Interviewer: The target is a bacterial mobilisation domain-containing protein from Bifidobacterium: MSWANKRRRTVQKLVTFTPDEWERVNSLHKKVNKYTTRYRSFTVFARKMLTDGEIRVTEIRPLTDPEPIAREIDRIGVNVNQIAHWANANEHITPAQVEEIRASFDRIERLLGDLFANKRTAGKDV

The starting design is a 68-residue minibinder: MLTPKEAAKNLEKDPTEENAEILIAALSKFIDDAVASVKSPKDKKKLKSELDKNEDFFVRIFKKIFNQ

Computed backbone of the complex, before any changes:
């Protein structure tokens, strides 16, 4: 978040609620907090709801392999470094080395597709 | 700046467009640093060309997911 962004919020408006209205707003805020910490601050939550009319959340479940994408990214990093070191020893870069990196990217594409395929629009529920 | 591994962990934990952009930036910087470490101009150009193809790949995937 940029330093300048903090100074651009200069408009304040007072909003009051009945106890019943507040209970409904607070219940919604707590419901969002079950799925993400991004809107833990009431001010951030309220601004998002007022500007966009909804907060979309994805239910995140623990994986049996808890970091499959992080592992593939780490593998790409190792492979890229190995290719750089090998090239610096005056070897040429081979098609097999490039294909190994491409295979890792293909696996990441599938994992990202699975990760986001289960995304649900929570706007109706929130 | 987060490492690519750290950014990927954050994306898995909280799959948002912002976290995807952070991963792309972290991976792009890492790849640029690795390419910069290659001494031979011929090998540097070849490695960059092949890795740029894969970077465009992530941009296309995330555009499909978040371009709504």
């Amino acid at each position: 978040m940029s330093w300048a962004n903090k100074r651009r919020r200069t408009v304040q408006k007072l909003v009051t609620f009945t106890p019943d209205e507040w209970e409904r707003v607070n219940s919604l805020h707590k419901k969002v907090n079950k799925y993400t910490t991004r809107y833990r601050s009431f001010t951030v939550f309220a601004r998002k709801m007022l500007t966009d009319g909804e907060i979309r959340v994805t239910e995140i479940r623990p994986l049996t392999d808890p970091e499959p994408i992080a592992r593939e990214i780490d593998r790409i990093g190792v492979n890229v470094n190995q290719i750089a070191h090998w090239a610096n020893a005056n070897e040429h870069i081979t098609p097999a080395q490039v294909e190994e990196i491409r295979a890792s990217f293909d696996r990441i594409e599938r994992l990202l597709g699975d990760l986001f395929a289960n995304k649900r629009t929570a706007g109706k529920d929130v | 700046m987060l490492t690519p591994k750290e950014a990927a962990k954050n994306l898995e934990k909280d799959p948002t467009e912002e976290n995807a952009e952070i991963l792309i930036a972290a991976l792009s910087k890492f790849i640029d640093d690795a390419v910069a470490s290659v001494k031979s101009p011929k090998d540097k150009k070849k490695l960059k060309s092949e890795l740029d193809k894969n970077e465009d790949f992530f941009v296309r995937i995330f555009k499909k997911i978040f371009n709504q």

Where do they meet?

Designer: Along a mostly helical target surface. Its hydrophobic residues include Ile69, Ile73, Val80, Phe105 and Phe116, with polar contacts at Glu67, Asp74 and Asn88. All structures and outcomes here are computed predictions, with no assay behind them. Each mutant is built on the template, the best binder so far.

Interviewer: Leu11His and Asp43Asn come together. Binder Leu11 touches target Phe116, and Asp43 meets target Ala87 and Ile93. How would you characterise the impact on the bound state?

Designer: It is predicted to be destabilised, so the template stays. The mutant cannot be placed reliably. Losing a hydrophobic contact may matter, but either edit could be responsible.

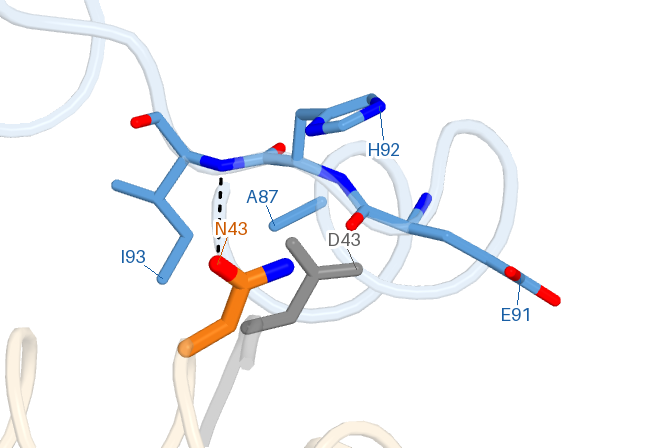
Asp43Asn, old side chain gray and new orange, with target Ala87, Glu91, His92 and Ile93 in blue. Throughout, dashed lines are the polar contacts of just the one model drawn; only those that persist from model to model count as bonds in the text.

Interviewer: Binder Leu11 and Leu23 rest against target Phe116 and Ile73, respectively. After Leu11Gln and Leu23Gln, is binding more or less avid?

Designer: Less avid, the predictions suggest, and neither edit is kept. The new contacts are uncertain, but polar amides are plausibly poor partners for these hydrophobic residues.

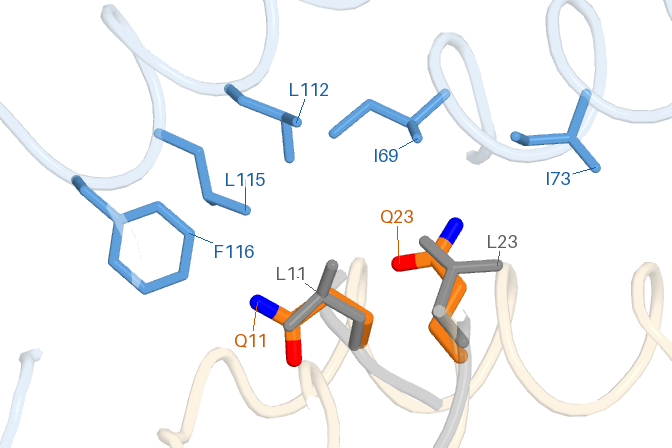
Leu11Gln and Leu23Gln overlaid on the template's pose, near target Ile73 and Phe116.

Interviewer: Leu47, in binder helix 3, grazes target Ile83 and Ile93. Is Leu47Val likely to gain or lose affinity?

Designer: It is expected to lose affinity and is dropped. No dependable arrangement emerges. Valine is shorter and less suited to helices, which might disturb the binder itself.

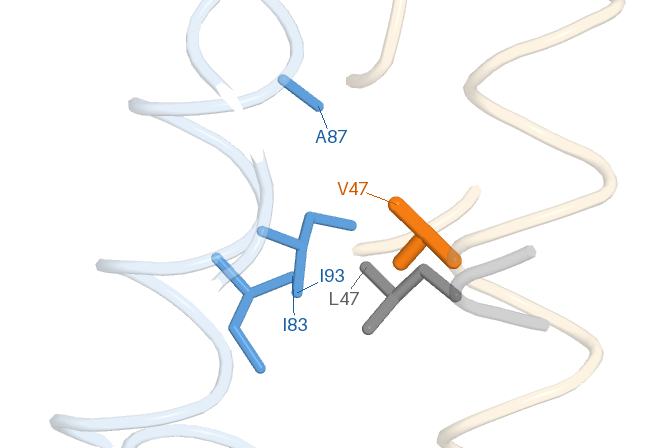
Leu47Val with target Ile83, Ala87 and Ile93.

Interviewer: Lys5, in binder helix 1, lies against target Asp74. What does Lys5Arg do to affinity?

Designer: It leaves predicted affinity about the same, so lysine stays. Arginine forms salt bridges with target Glu67 and Asp74 and touches Ala70. Binder Ala8 loses target Ile73, perhaps offsetting those gains.

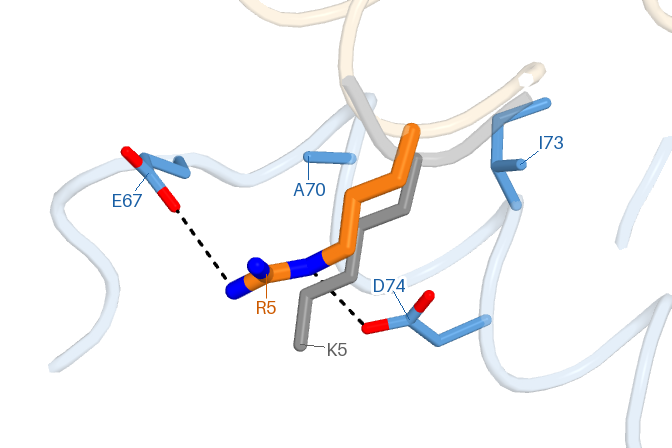
Lys5Arg with target Glu67, Ala70, Ile73 and Asp74.

Interviewer: Binder Pro4 brushes target Ile73, while Lys46 hydrogen-bonds to the backbone of target Ile93. How do Pro4Ile and Lys46Glu affect the bound state?

Designer: The modelled bound state is destabilised, and both are discarded. Its geometry is unclear. Reversing the charge near binder Asp43 and Glu50 could cause repulsion, though the edits' effects cannot be separated.

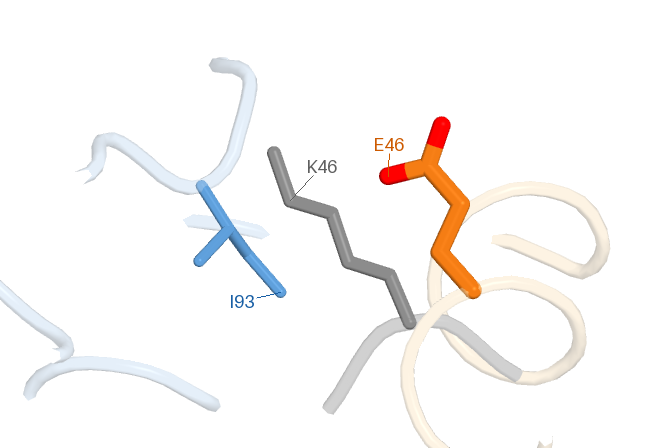
Lys46Glu overlaid on the template's pose, beside target Ile93.

Interviewer: Lys46Leu alone also replaces that hydrogen-bonding lysine. Does this mutant bind more or less avidly?

Designer: Apparently neither; predicted binding looks unchanged, and the template stands. Leucine leans against target Ile93, suggesting that hydrophobic contact can substitute for the hydrogen bond.

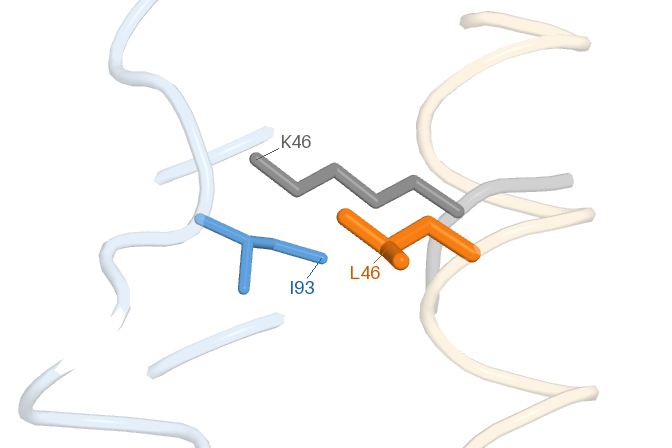
Lys46Leu beside target Ile93.

Interviewer: Val38Lys comes with Lys46Arg. Val38, in a binder loop, covers target Ala84, and Lys46 has its bond to target Ile93. Would you expect a gain or loss of affinity?

Designer: A loss is predicted, so neither carries forward. The binder's placement is unresolved. A long, charged side chain may fit poorly against that alanine, but the arginine could also contribute.

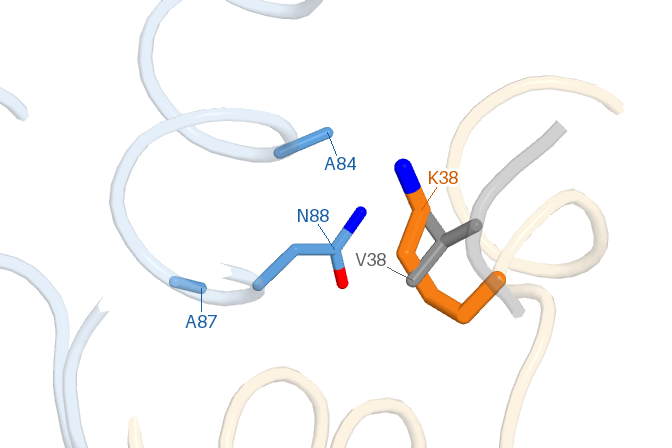
Val38Lys with target Ala84, Ala87 and Asn88.

Interviewer: Pro4Trp replaces the proline that skims target Ile73. What does it do to affinity?

Designer: It reduces computed affinity, so proline stays. Without a trustworthy structure, I can only infer that tryptophan is too bulky, or that proline helps start binder helix 1.

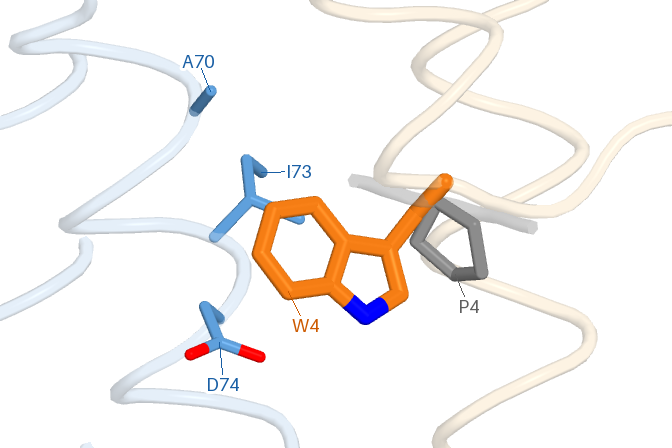
Pro4Trp overlaid on the template's pose, near target Ala70, Ile73 and Asp74.

Interviewer: Binder Phe30 contacts target Gly77 and Val80, and Phe58 contacts target Phe105, Ile108 and Leu112. What is the impact of Phe30His with Phe58Leu on the bound state?

Designer: It is predicted to be greatly stabilised, and this mutant becomes the template. Histidine hydrogen-bonds to target Asn81 and the Gly77 backbone, while leucine retains target Phe105. Binder Ala34 gains target Val80, and binder Leu11 loses target Phe116. Glycine leaves its backbone accessible, which may suit a polar neighbour, and leucine may fit more easily than a ring. Neither edit can take sole credit.

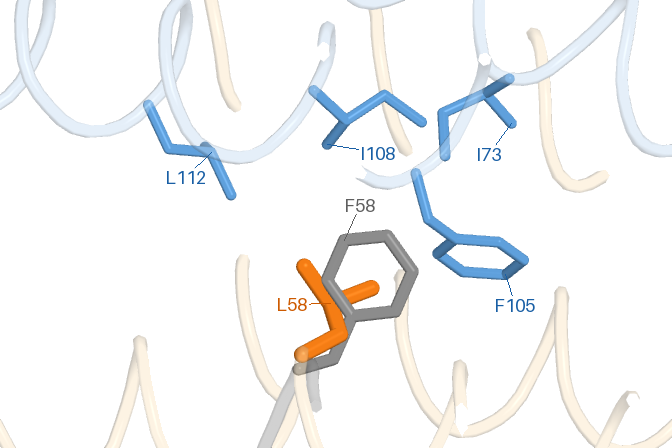
Phe58Leu with target Ile73, Phe105, Ile108 and Leu112.

Interviewer: In binder helix 3, Asn54 meets target Phe105 and Ile65 meets target Phe116. After Asn54Gly and Ile65Gln, is binding more or less avid?

Designer: More avid, by prediction, and both join the template. Glycine hardly reaches target Phe105, while glutamine keeps target Phe116. Binder Leu58 gains target Ile108, but binder Leu27, His30 and Ala34 lose target Phe105, Asn81 and Val80, respectively. Binder Lys53 also nears the like-charged target Arg102. These contacts do not readily explain the gain.

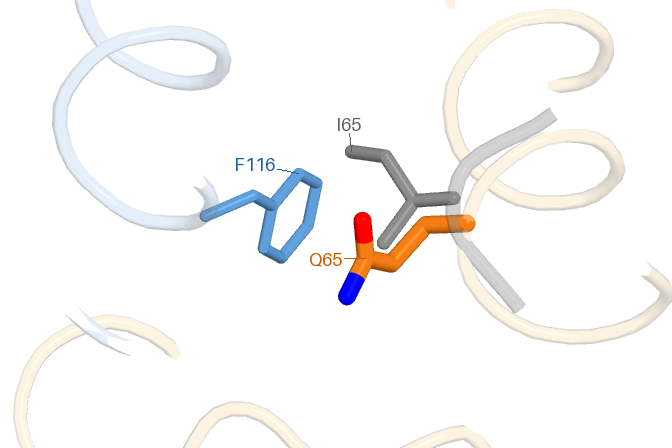
Ile65Gln beside target Phe116.

Interviewer: Binder Asp43 now touches target Ala87, His92 and Ile93, hydrogen-bonding to the His92 backbone. Is Asp43Glu likely to gain or lose affinity?

Designer: Likely neither; predicted affinity holds, and aspartate stays. Glutamate touches target Glu91, His92 and Ile93 and bonds to the Ile93 backbone, as binder Lys46 does again. This looks like an even exchange.

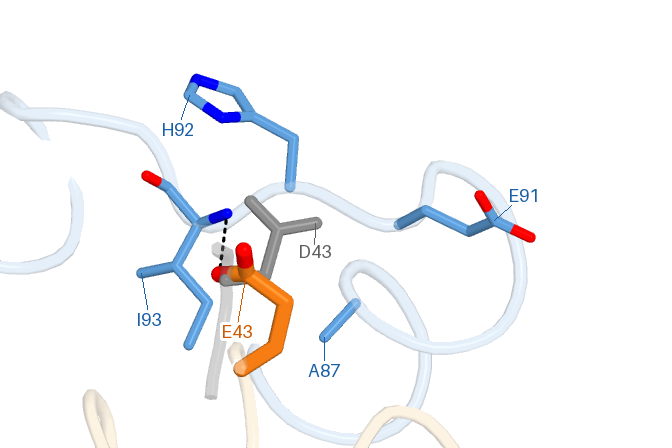
Asp43Glu with target Ala87, Glu91, His92 and Ile93.

Interviewer: Binder His30 sits against target Gly77 and bonds to its backbone. What does His30Gln do to affinity?

Designer: It leaves computed affinity essentially alone, and histidine remains. Glutamine makes only faint contact with target Gly77, so that hydrogen bond seems dispensable.

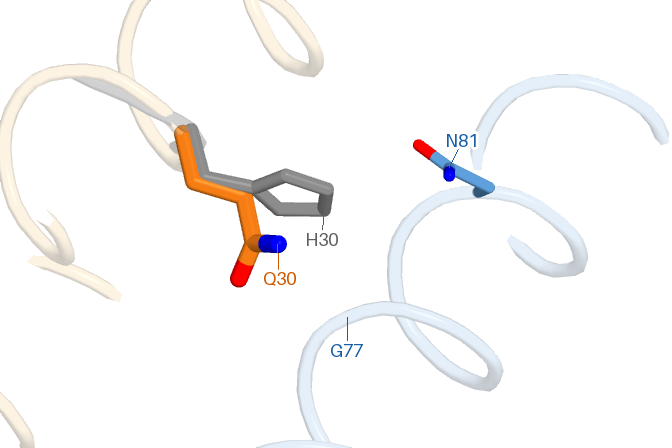
His30Gln with target Gly77 and Asn81.

Interviewer: Binder Phe57 lies along target Glu109. How would you characterise the bound state after Phe57Tyr?

Designer: Much the same in the model, so the template is unchanged. Tyrosine keeps that contact, and its hydroxyl apparently adds little.

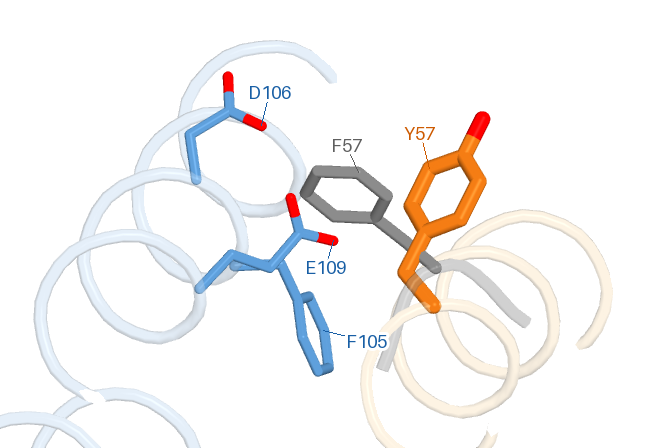
Phe57Tyr with target Phe105, Asp106 and Glu109.

Interviewer: The backbone of binder Ser37 hydrogen-bonds to target Asn88, and Gln65 touches target Phe116. With Ser37Gln and Gln65His, is binding more or less avid?

Designer: Predicted binding looks unchanged, and neither is adopted. Both contacts persist, while binder Ala34 gains target Val80 and binder Phe57 gains target Phe105. A backbone bond plausibly tolerates a different side chain.

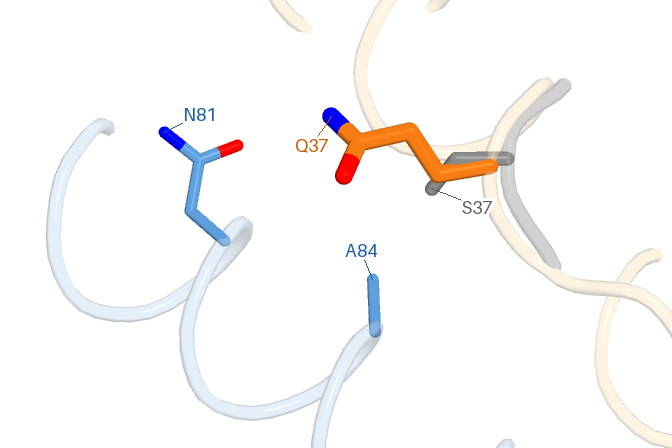
Ser37Gln with target Asn81 and Ala84.

Interviewer: Ile31, in binder helix 2, has no consistent contact with the target. Assess whether Ile31Phe gains or loses affinity.

Designer: It is expected to gain affinity and becomes the template. The ring reaches target Val80 and Phe105, probably filling hydrophobic space that isoleucine cannot. Binder Leu27 and Phe57 gain target Ile73 and Phe105, respectively, and binder His30 recovers its bond to target Asn81.

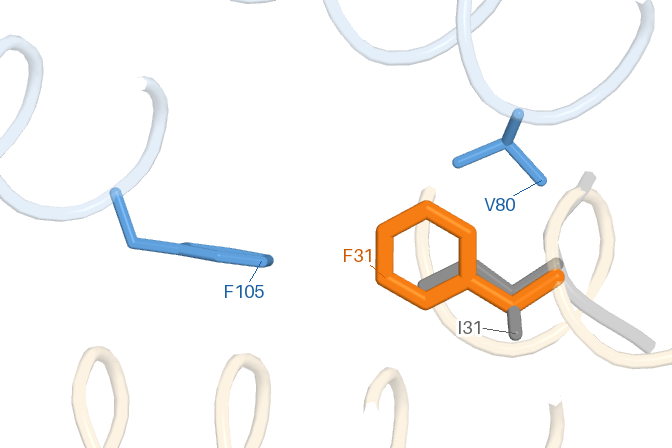
Ile31Phe with target Val80 and Phe105.

Interviewer: Asp43Met replaces the aspartate that meets target Ala87, His92 and Ile93 and bonds to the His92 backbone. What happens to affinity?

Designer: Predicted affinity hardly moves, so aspartate stays. Methionine loses the bond but keeps those neighbours and adds target Glu91. Binder Phe31 gains target Ile76, and binder Leu47 gains target Ala84. The extra packing may compensate.

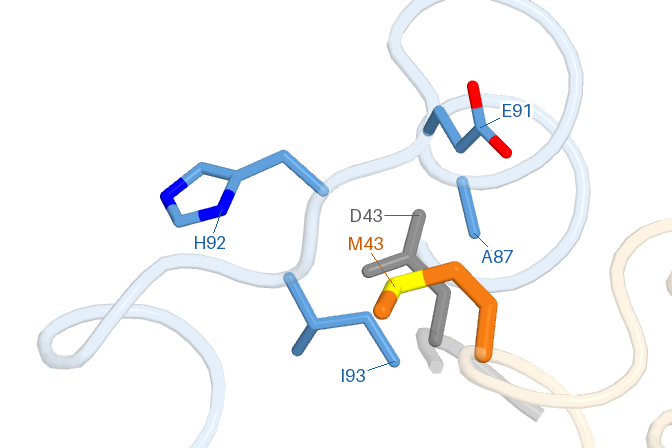
Asp43Met with target Ala87, Glu91, His92 and Ile93.

Interviewer: Which design ranks best overall?

Designer: The one carrying Phe30His, Ile31Phe, Asn54Gly, Phe58Leu and Ile65Gln. Its interface is confidently modelled, and its predicted binding is far better than the starting design's. Its sequence is: MLTPKEAAKNLEKDPTEENAEILIAALSKHFDDAVASVKSPKDKKKLKSELDKGEDFLVRIFKKQFNQ

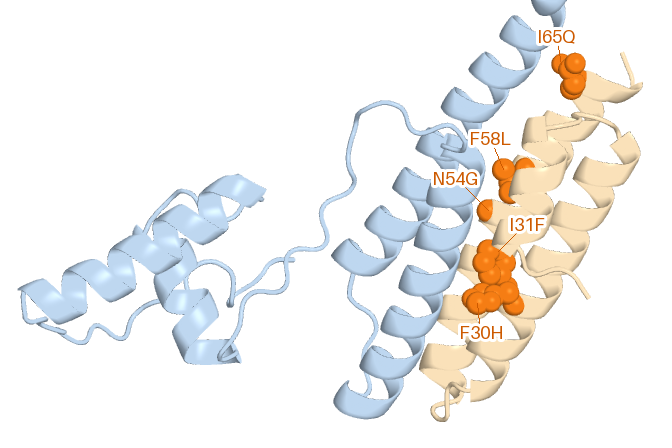
The final complex, target pale blue and binder pale orange, with side chains that differ from the start as orange spheres.

Interviewer: What does this target want from a binder?

Designer: The predictions favour broad hydrophobic coverage. Binder Phe31, Leu51 and Leu58 cover target Val80, Ile101, Phe105 and Ile108, with the aromatic ring at 31 the only gain traced to a single edit. Binder Ala8, Leu23 and Leu27 meet target Ile73, while binder Phe62 and Phe66 meet target Phe116.

Polar contacts flank this core. Binder Lys5 and Lys9 pair with target Asp74 and Glu67, binder Glu12 bonds to the target backbone at Ile69 and Ala70, and the binder backbone at 37 and 39 engages target Asn88.

On the binder, the predictions also favour histidine or glutamine at 30 alongside leucine at 58, and glycine at 54 alongside a polar residue at 65. Positions 43 and 57 tolerate the single edits tried, and 46 accepts leucine. They disfavour tryptophan at 4 and valine at 47. Less certainly, since these come as paired edits, they argue against polar replacements for Leu11, Leu23 and Val38, and against a negative charge at 46.